# A helical minibinder on a response regulator

The surface this binder covered was a patch of nonpolar side chains bordered by charged ones, formed by helices and loops of a response regulator transcription factor from Actinomycetota.

Target sequence: MWILLIEDEPRIRAFIARGLGAEGFTVDERDDGQLGLRRALEVEYDLVVLDVHLPSLDGLSVLRVLSRQRPQLPVLILSGRSDLRTRLAAFSLGACDYLEKPFAFDELVARVRKHARRRAEPALQGSLL

Starting binder, 63 residues: MRRSRRSSARRRAQISIGYDYIYERVKRYGRRNGLSDSEVERIWPRAFSRFLRILYGELARAA

Computed backbone of the complex, before any changes:
Amino acid sequence: MWILLIEDEPRIRAFIARGLGAEGFTVDERDDGQLGLRRALEVEYDLVVLDVHLPSLDGLSVLRVLSRQRPQLPVLILSGRSDLRTRLAAFSLGACDYLEKPFAFDELVARVRKHARRRAEPALQGSLL
Amino acid sequence: MRRSRRSSARRRAQISIGYDYIYERVKRYGRRNGLSDSEVERIWPRAFSRFLRILYGELARAA
Repeated sequence: MWILLIEDEPRIRAFIARGLGAEGFTVDERDDGQLGLRRALEVEYDLVVLDVHLPSLDGLSVLRVLSRQRPQLPVLILSGRSDLRTRLAAFSLGACDYLEKPFAFDELVARVRKHARRRAEPALQGSLL
Repeated sequence: MRRSRRSSARRRAQISIGYDYIYERVKRYGRRNGLSDSEVERIWPRAFSRFLRILYGELARAA
């Protein structure tokens, strides 16, 4: 399964990418919201792990575009903010799940497996159109 | 925010130091116990995520 990780903090990005790699995922990394969005639109990933706080284009803005242009692509939001407003905005914009930092690594893996597996099952209703 | 930026810089530095320290400790543990490289790579993210939870807890208490 192929994962796009969009996270600007170098050590957190490396930790997630190495951890998911050790779990058998193929992980592509971007440290910038605009570059991450461009990559997600060019390549068919099974899931995107997306930090809310990014330097050029924030994660909710990335999510908004992906929700419109890739509605079958699951987006898991990561956030260092533990406020209800951010969580509600993420789900309202079409995130498949939301995970607060700091998280247990097993929790991240469980959510990635859950949503990437559901993505592999075809959308039967034609909700893309 | 300016205060958030200073807090983030300190947190980022502590994360970077912890990243290297925890990985080295897990590698040493693996050598002592005859673990494969792949076993070390599976253990390390769990150890580092625990470190992050401890670090964030310390930051919250200091606030």

The target's Ile12, Phe15 and Phe105 supplied much of the nonpolar surface, beside a loop running from Lys101 to Ala104. Its Glu9, Arg11, Arg18, Glu23 and Asp106 supplied charges, and the binder lay across them with two helices. All structures were computed, as was every judgment of whether an edit strengthened, weakened or preserved binding; nothing was measured. Each variant was made from, and compared with, the current lead, initially the starting design.

## 1. Position 23

Histidine in place of Tyr23 was predicted to impair binding severely. In the binder's first helix, the tyrosine had packed against the target's Arg18 and hydrogen-bonded to it. The variant could not be placed with confidence, so its contacts were unknown. Histidine is shorter and may have been unable to make both interactions.

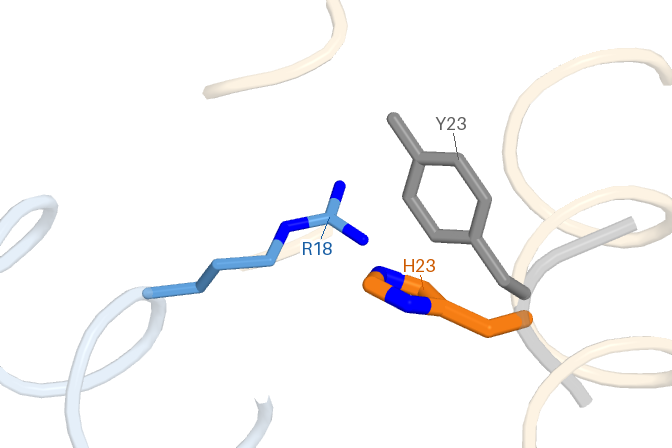
Histidine (orange) in place of Tyr23 (gray), overlaid on the earlier pose beside the target's Arg18 (blue). Each close-up shows one of several predicted models, with close polar atoms joined by dashes; the text counts only contacts that most of the models share.

## 2. Position 49

Glycine in place of Ser49 was predicted to destabilize the complex greatly, leaving no reliable pose. From the second helix, the serine had touched the target's Phe15, Ala104 and Phe105 and hydrogen-bonded to the backbone of Phe105. Glycine has no hydroxyl and tends to loosen helices, and either could have mattered.

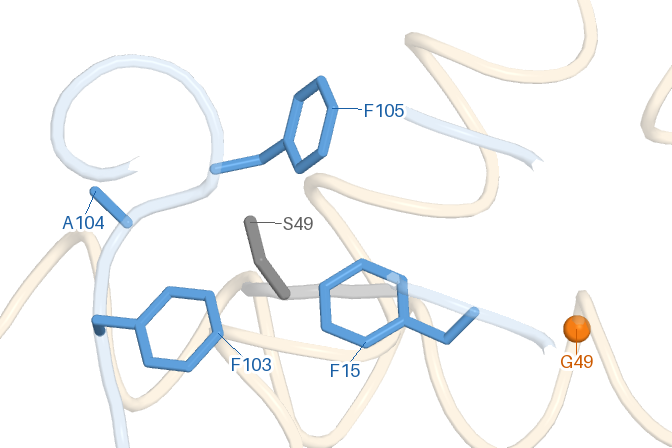
Glycine in place of Ser49, overlaid on the earlier pose with the target's Phe15, Ala104 and Phe105.

## 3. Positions 48 and 56

Glutamine in place of Phe48, together with arginine in place of Tyr56, was predicted to impair binding sharply. In the second helix, Phe48 had rested on the target's Phe15, and Tyr56 on its Lys101 and Pro102. No trustworthy arrangement emerged. Losing aromatic packing, or bringing a positive charge near Lys101, might explain this, but the edits could not be judged separately.

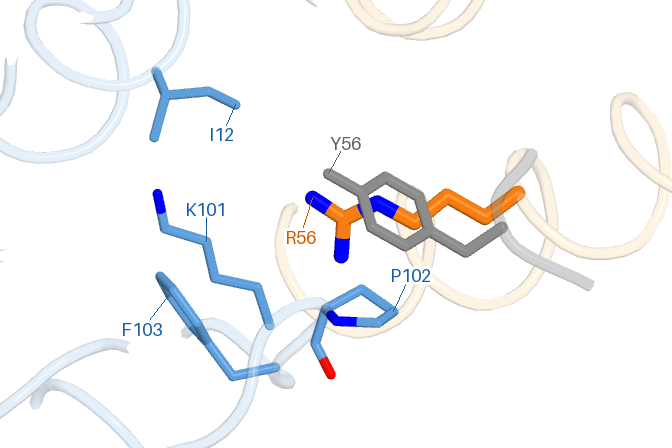
Arginine in place of Tyr56, overlaid on the earlier pose near the target's Lys101 and Pro102.

## 4. Position 46

With tyrosine in place of Arg46, the complex was predicted to be strongly destabilized, and its geometry became uncertain. This second-helix arginine had formed salt bridges with the target's Glu23 and Asp106 while packing on Phe105 and Asp106. A rigid, neutral ring probably could not replace a flexible, positive side chain between two acids.

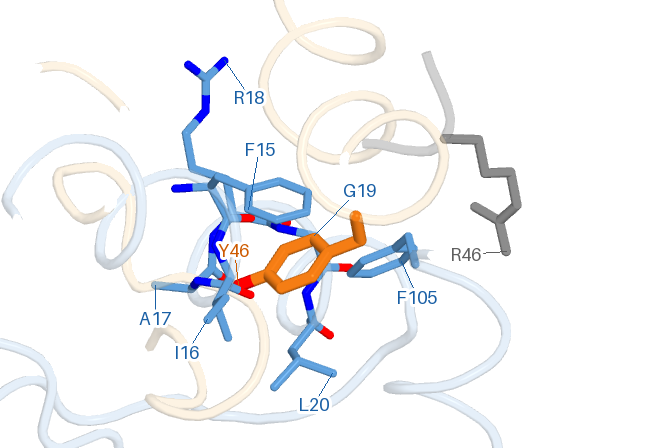
Tyrosine in place of Arg46, overlaid on the earlier pose near the target's Phe15, Gly19 and Phe105.

## 5. Position 38

Alanine in place of Ser38 was predicted to improve binding, and the variant became the current lead. Neither residue made steady contact with the target, so the contacts offered no explanation. Alanine favors helices more than serine does and may have steadied the binder's second helix.

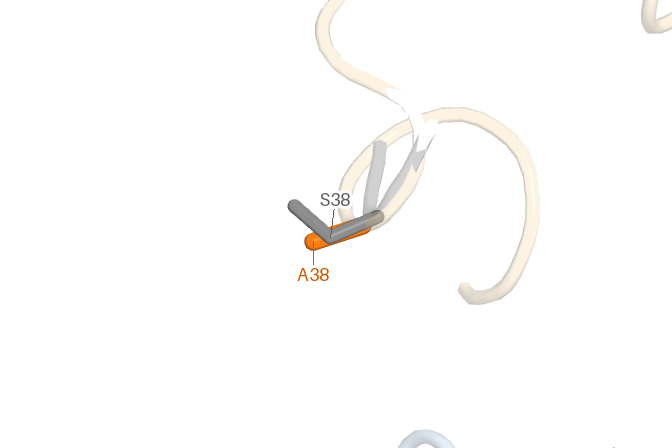
Alanine in place of Ser38, with no target residue close enough to draw.

## 6. Position 58

Glutamine in place of Glu58 left predicted binding about the same and was not kept. Late in the second helix, neither side chain engaged the target consistently, which may be why removing the charge mattered little.

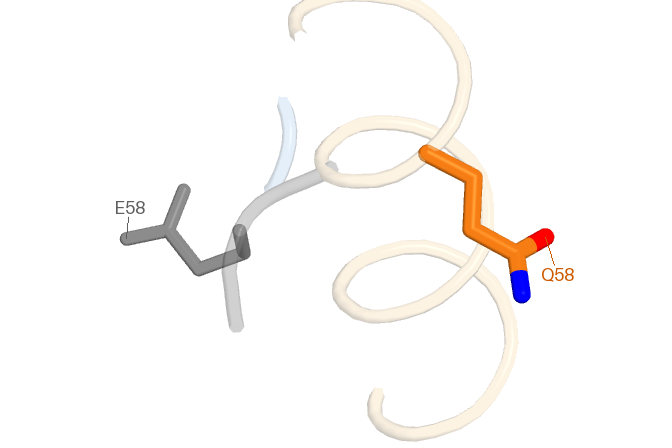
Glutamine in place of Glu58, with the old binder overlaid on the new pose and no target residue near enough to show.

## 7. Position 19

Leucine in place of Tyr19 was predicted to destabilize the complex severely. From the first helix, the tyrosine had spread over the target's Arg11, Ala14 and Phe15 and hydrogen-bonded to Arg18. The variant found no dependable pose. Leucine is hydrophobic too, but it probably lacked the broad ring and polar tip that suited this mixed surface.

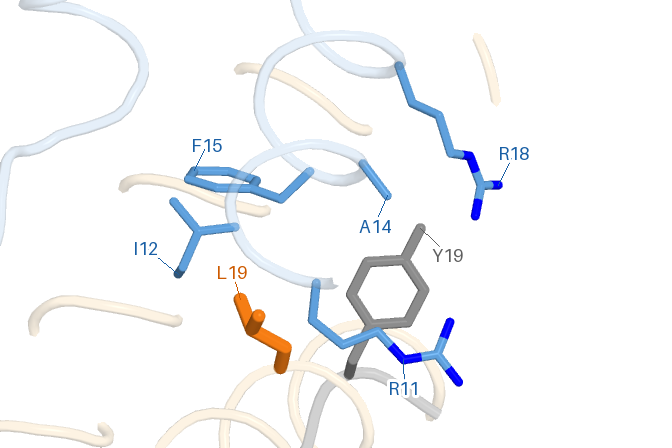
Leucine in place of Tyr19, overlaid on the earlier pose among the target's Arg11, Ala14, Phe15 and Arg18.

## 8. Position 53

Isoleucine in place of Arg53 was predicted to stabilize the complex, and it joined Ala38 in the current lead. The arginine, in the second helix, had packed on the target's Pro102 and Phe103 without forming a salt bridge. Isoleucine kept both contacts and added Ala104. A compact hydrocarbon apparently suited this nonpolar stretch of loop better than an unpaired charge.

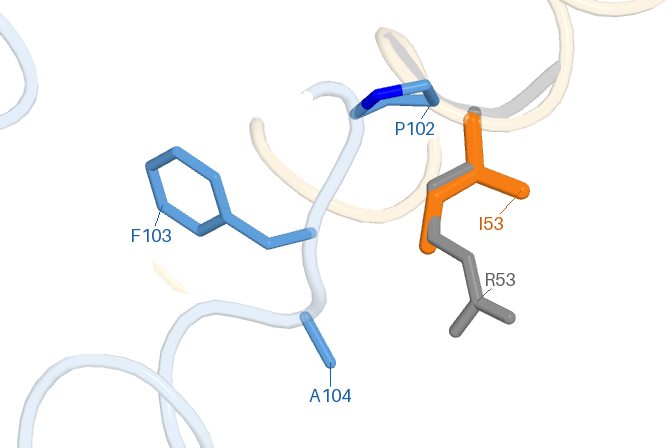
Isoleucine in place of Arg53 against the target's Pro102, Phe103 and Ala104.

## 9. Positions 12 and 45

Glutamine in place of both Arg12 and Pro45 was predicted to impair binding greatly. In the first helix, position 12 still packed on the target's Glu9. In the second, proline had touched the target's Phe15, Gly19 and Phe105, whereas glutamine reached only Phe105.

The binder's Trp44 also lost the target's Arg18, and its Arg46 lost Glu23 and Phe105, although its Glu41 gained packing on Arg18 and Ala22. A longer, polar residue at 45 may have fitted poorly, but the charge lost at 12 could also have contributed.

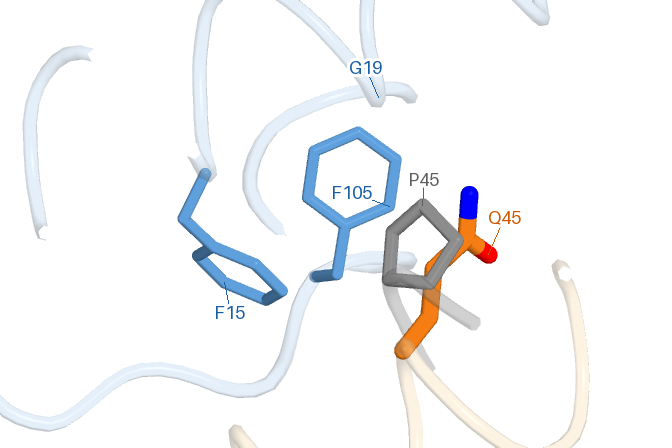
Glutamine in place of Pro45 near the target's Phe15, Gly19 and Phe105.

## 10. Position 52

Glutamine in place of Leu52 was predicted to destabilize the complex markedly, and the binder's placement became unreliable. The leucine had reached from the second helix to the target's Ile12 and Phe15. An amide there would probably give up water without finding hydrogen-bond partners.

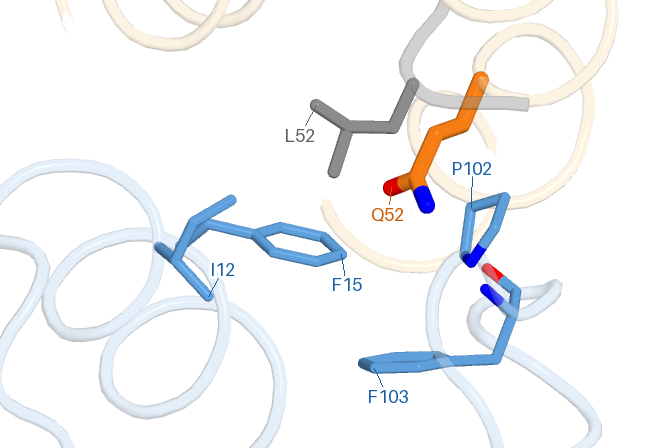
Glutamine in place of Leu52, overlaid on the earlier pose beside the target's Ile12 and Phe15.

## 11. Position 54

Glutamate in place of Ile54 made little difference to predicted binding, and the current lead stood. Neither residue had a lasting target contact. Neighbors along a helix point in different directions, which probably let this position accept a charge right beside the binder's Ile53.

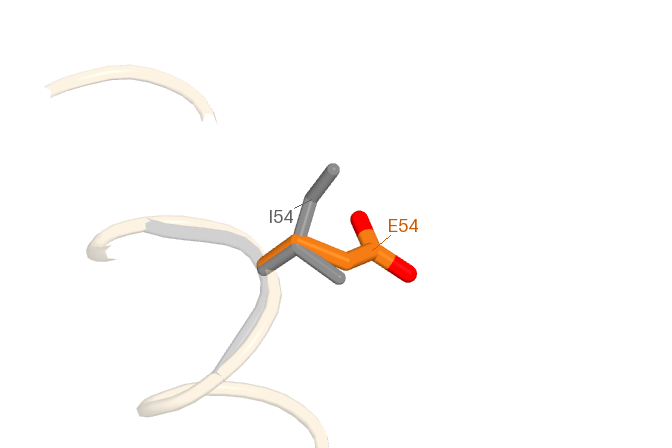
Glutamate in place of Ile54, with no target residue within drawing range.

## 12. Position 41

Aspartate in place of Glu41 was predicted to impair binding severely. The salt bridge from the second helix to the target's Arg18 survived, but the first helix lost contacts: binder Arg11 with target Glu9, binder Ile15 with target Ile12, and binder Tyr19 with target Phe15. Holding the bridge with a shorter side chain may have shifted the whole binder.

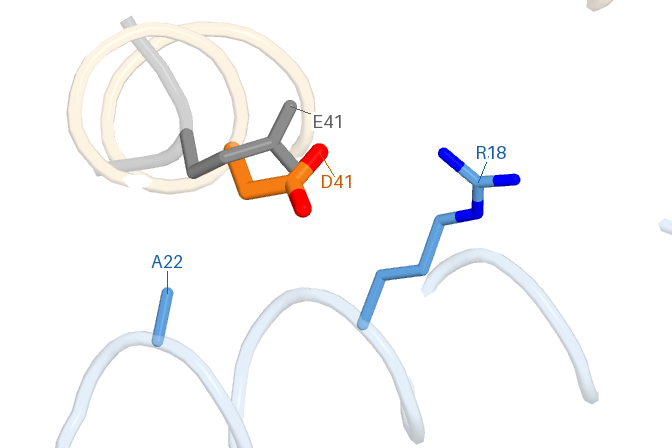
Aspartate in place of Glu41 beside the target's Arg18 and Ala22.

## 13. Positions 2 and 16

Glutamate in place of Arg2, with aspartate in place of Ser16, was predicted to leave binding roughly unchanged, and neither was kept. Position 2, in a loop, had no steady target contact either way. In the first helix, position 16 exchanged a hydrogen bond to the target's Arg11 for a salt bridge. Charge pairs must compete with water, so the new one may have added little.

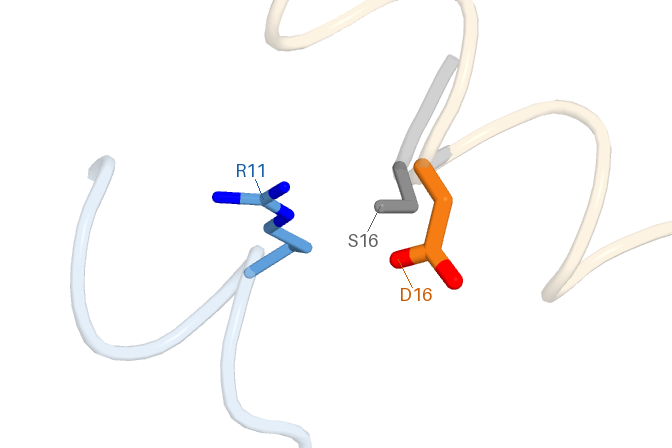
Aspartate in place of Ser16 beside the target's Arg11.

## 14. Position 49

Aspartate in place of Ser49 was predicted to destabilize the complex greatly, with no credible pose. It put a charge where serine had fitted among the target's Phe15, Ala104 and Phe105, and it could not ordinarily donate a hydrogen bond to the Phe105 backbone. Together with the glycine result, this suggested a need for a small, neutral hydrogen-bond donor.

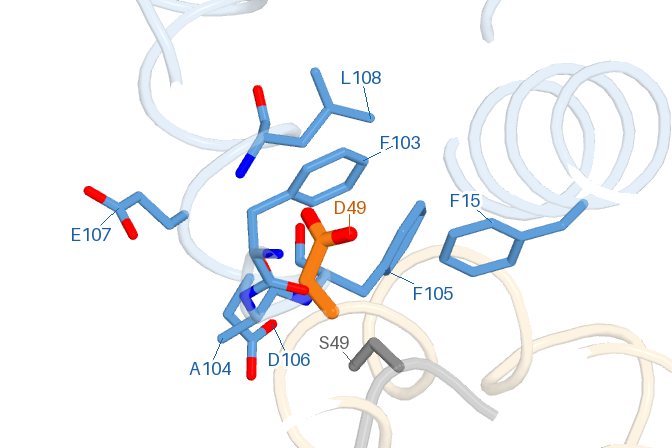
Aspartate in place of Ser49, overlaid on the earlier pose near the target's Phe15, Ala104, Phe105 and Asp106.

## 15. Positions 14 and 44

Leucine in place of Gln14, with phenylalanine in place of Trp44, was predicted to improve binding, and both entered the current lead. Position 14, in the first helix, made no steady target contact before or after. In the second helix, tryptophan had packed on the target's Phe15 and Arg18, while phenylalanine kept only Arg18. The binder's Ser16 also lost its hydrogen bond to the target's Arg11.

These losses did not explain the gain. Better packing within the binder was possible, but neither edit could be credited alone.

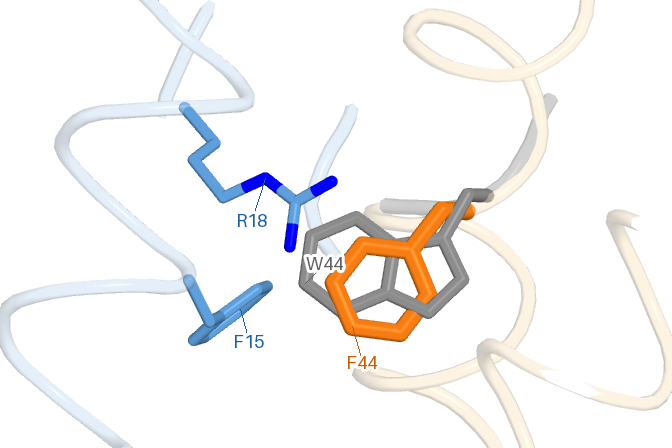
Phenylalanine in place of Trp44 near the target's Phe15 and Arg18.

## 16. Position 52

Phenylalanine in place of Leu52 was predicted to impair binding, though less than glutamine had. The ring retained the target's Ile12 and Phe15 and added Lys101, Pro102 and Phe103. The binder's Phe48 gained the target's Ile12, while its Phe44 lost Arg18. The extra contacts may have reflected crowding, suggesting that size mattered here as well as hydrophobicity.

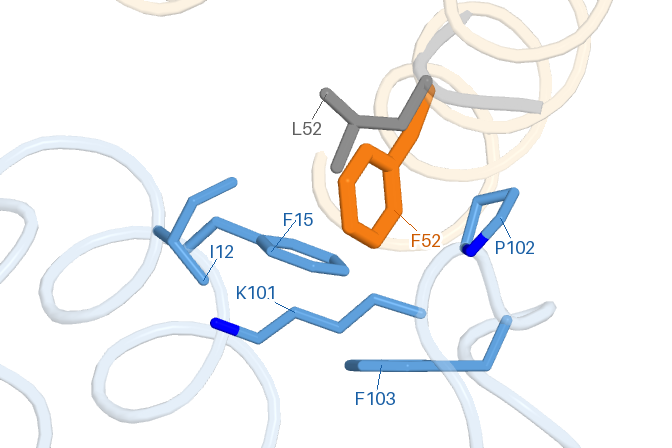
Phenylalanine in place of Leu52 among the target's Ile12, Phe15, Lys101, Pro102 and Phe103.

## 17. Positions 21 and 45

Arginine in place of Tyr21, with alanine in place of Pro45, was predicted to preserve binding, and the current lead was retained. Position 21, in the first helix, had no regular target contact in either form. Alanine kept the target's Phe15 and Phe105 but lost Gly19.

The binder's Ile15 and Ser16 gained contacts with the target's Arg11, and its Arg42 hydrogen-bonded to the backbone of Ala22. Meanwhile its Phe44 lost Arg18, and its Arg46 lost Glu23 and Phe105. Similar losses had accompanied glutamine at 45, so keeping a small side chain against Phe15 may have been the more important difference.

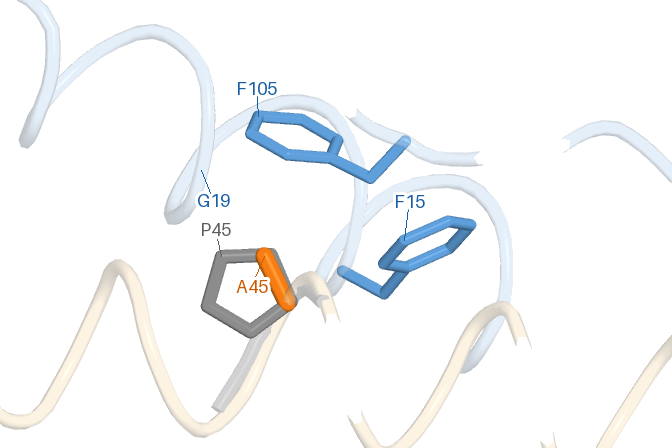
Alanine in place of Pro45 near the target's Phe15, Gly19 and Phe105.

## 18. Position 16

With alanine in place of Ser16, predicted binding was about level, and the edit was not adopted. The serine had by then only grazed the target's Arg11. Alanine packed against that arginine, as did the binder's Ile15, without evident benefit. As the aspartate variant had suggested, this position seemed tolerant.

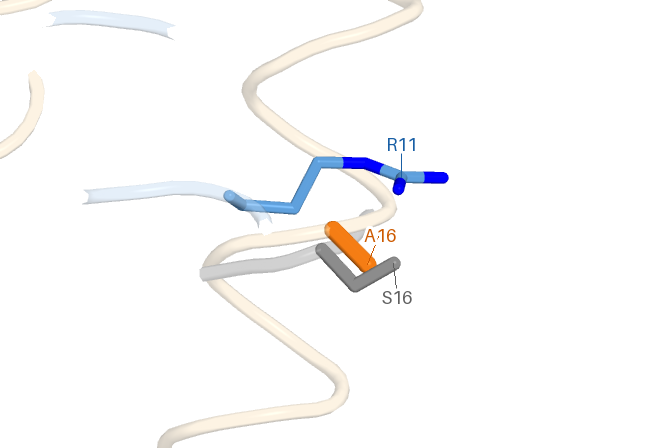
Alanine in place of Ser16 beside the target's Arg11.

## What this target wants from a binder

The best design carried leucine in place of Gln14, alanine in place of Ser38, phenylalanine in place of Trp44 and isoleucine in place of Arg53. It was predicted to bind far better than the start, with a confidently modelled interface.

Final binder: MRRSRRSSARRRALISIGYDYIYERVKRYGRRNGLSDAEVERIFPRAFSRFLIILYGELARAA

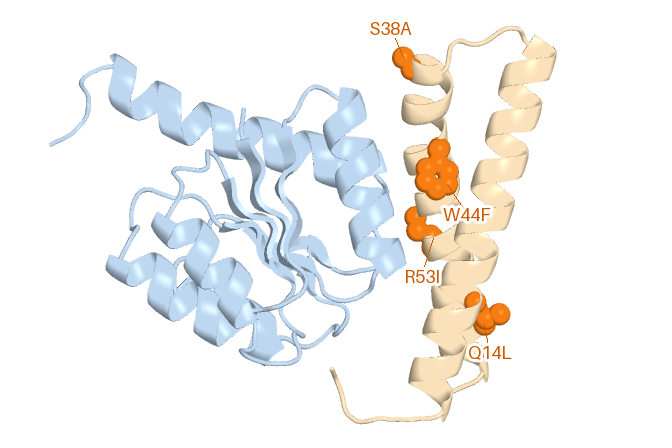
The final complex, with the target pale blue, the binder pale orange and the side chains that differ from the start as orange spheres.

The predictions favored closely fitted packing around the target's Phe15: leucine at binder position 52, serine at 49 bonding to the target's Phe105 backbone, and probably a small residue at 45. Against the target's loop from Pro102 to Ala104, they favored isoleucine over arginine at 53. Aromatic rings at binder positions 48 and 56 appeared worth keeping, although they were tested only together.

At the charged border, the predictions favored binder Tyr19, Tyr23 and Glu41 around the target's Arg18, and binder Arg46 facing its Glu23 and Asp106. Binder positions 16, 54 and 58 tolerated the edits tried. The predictions argued against shortening the partners of Arg18, removing the charge at 46, putting glycine or aspartate at 49, or making 52 polar or bulkier.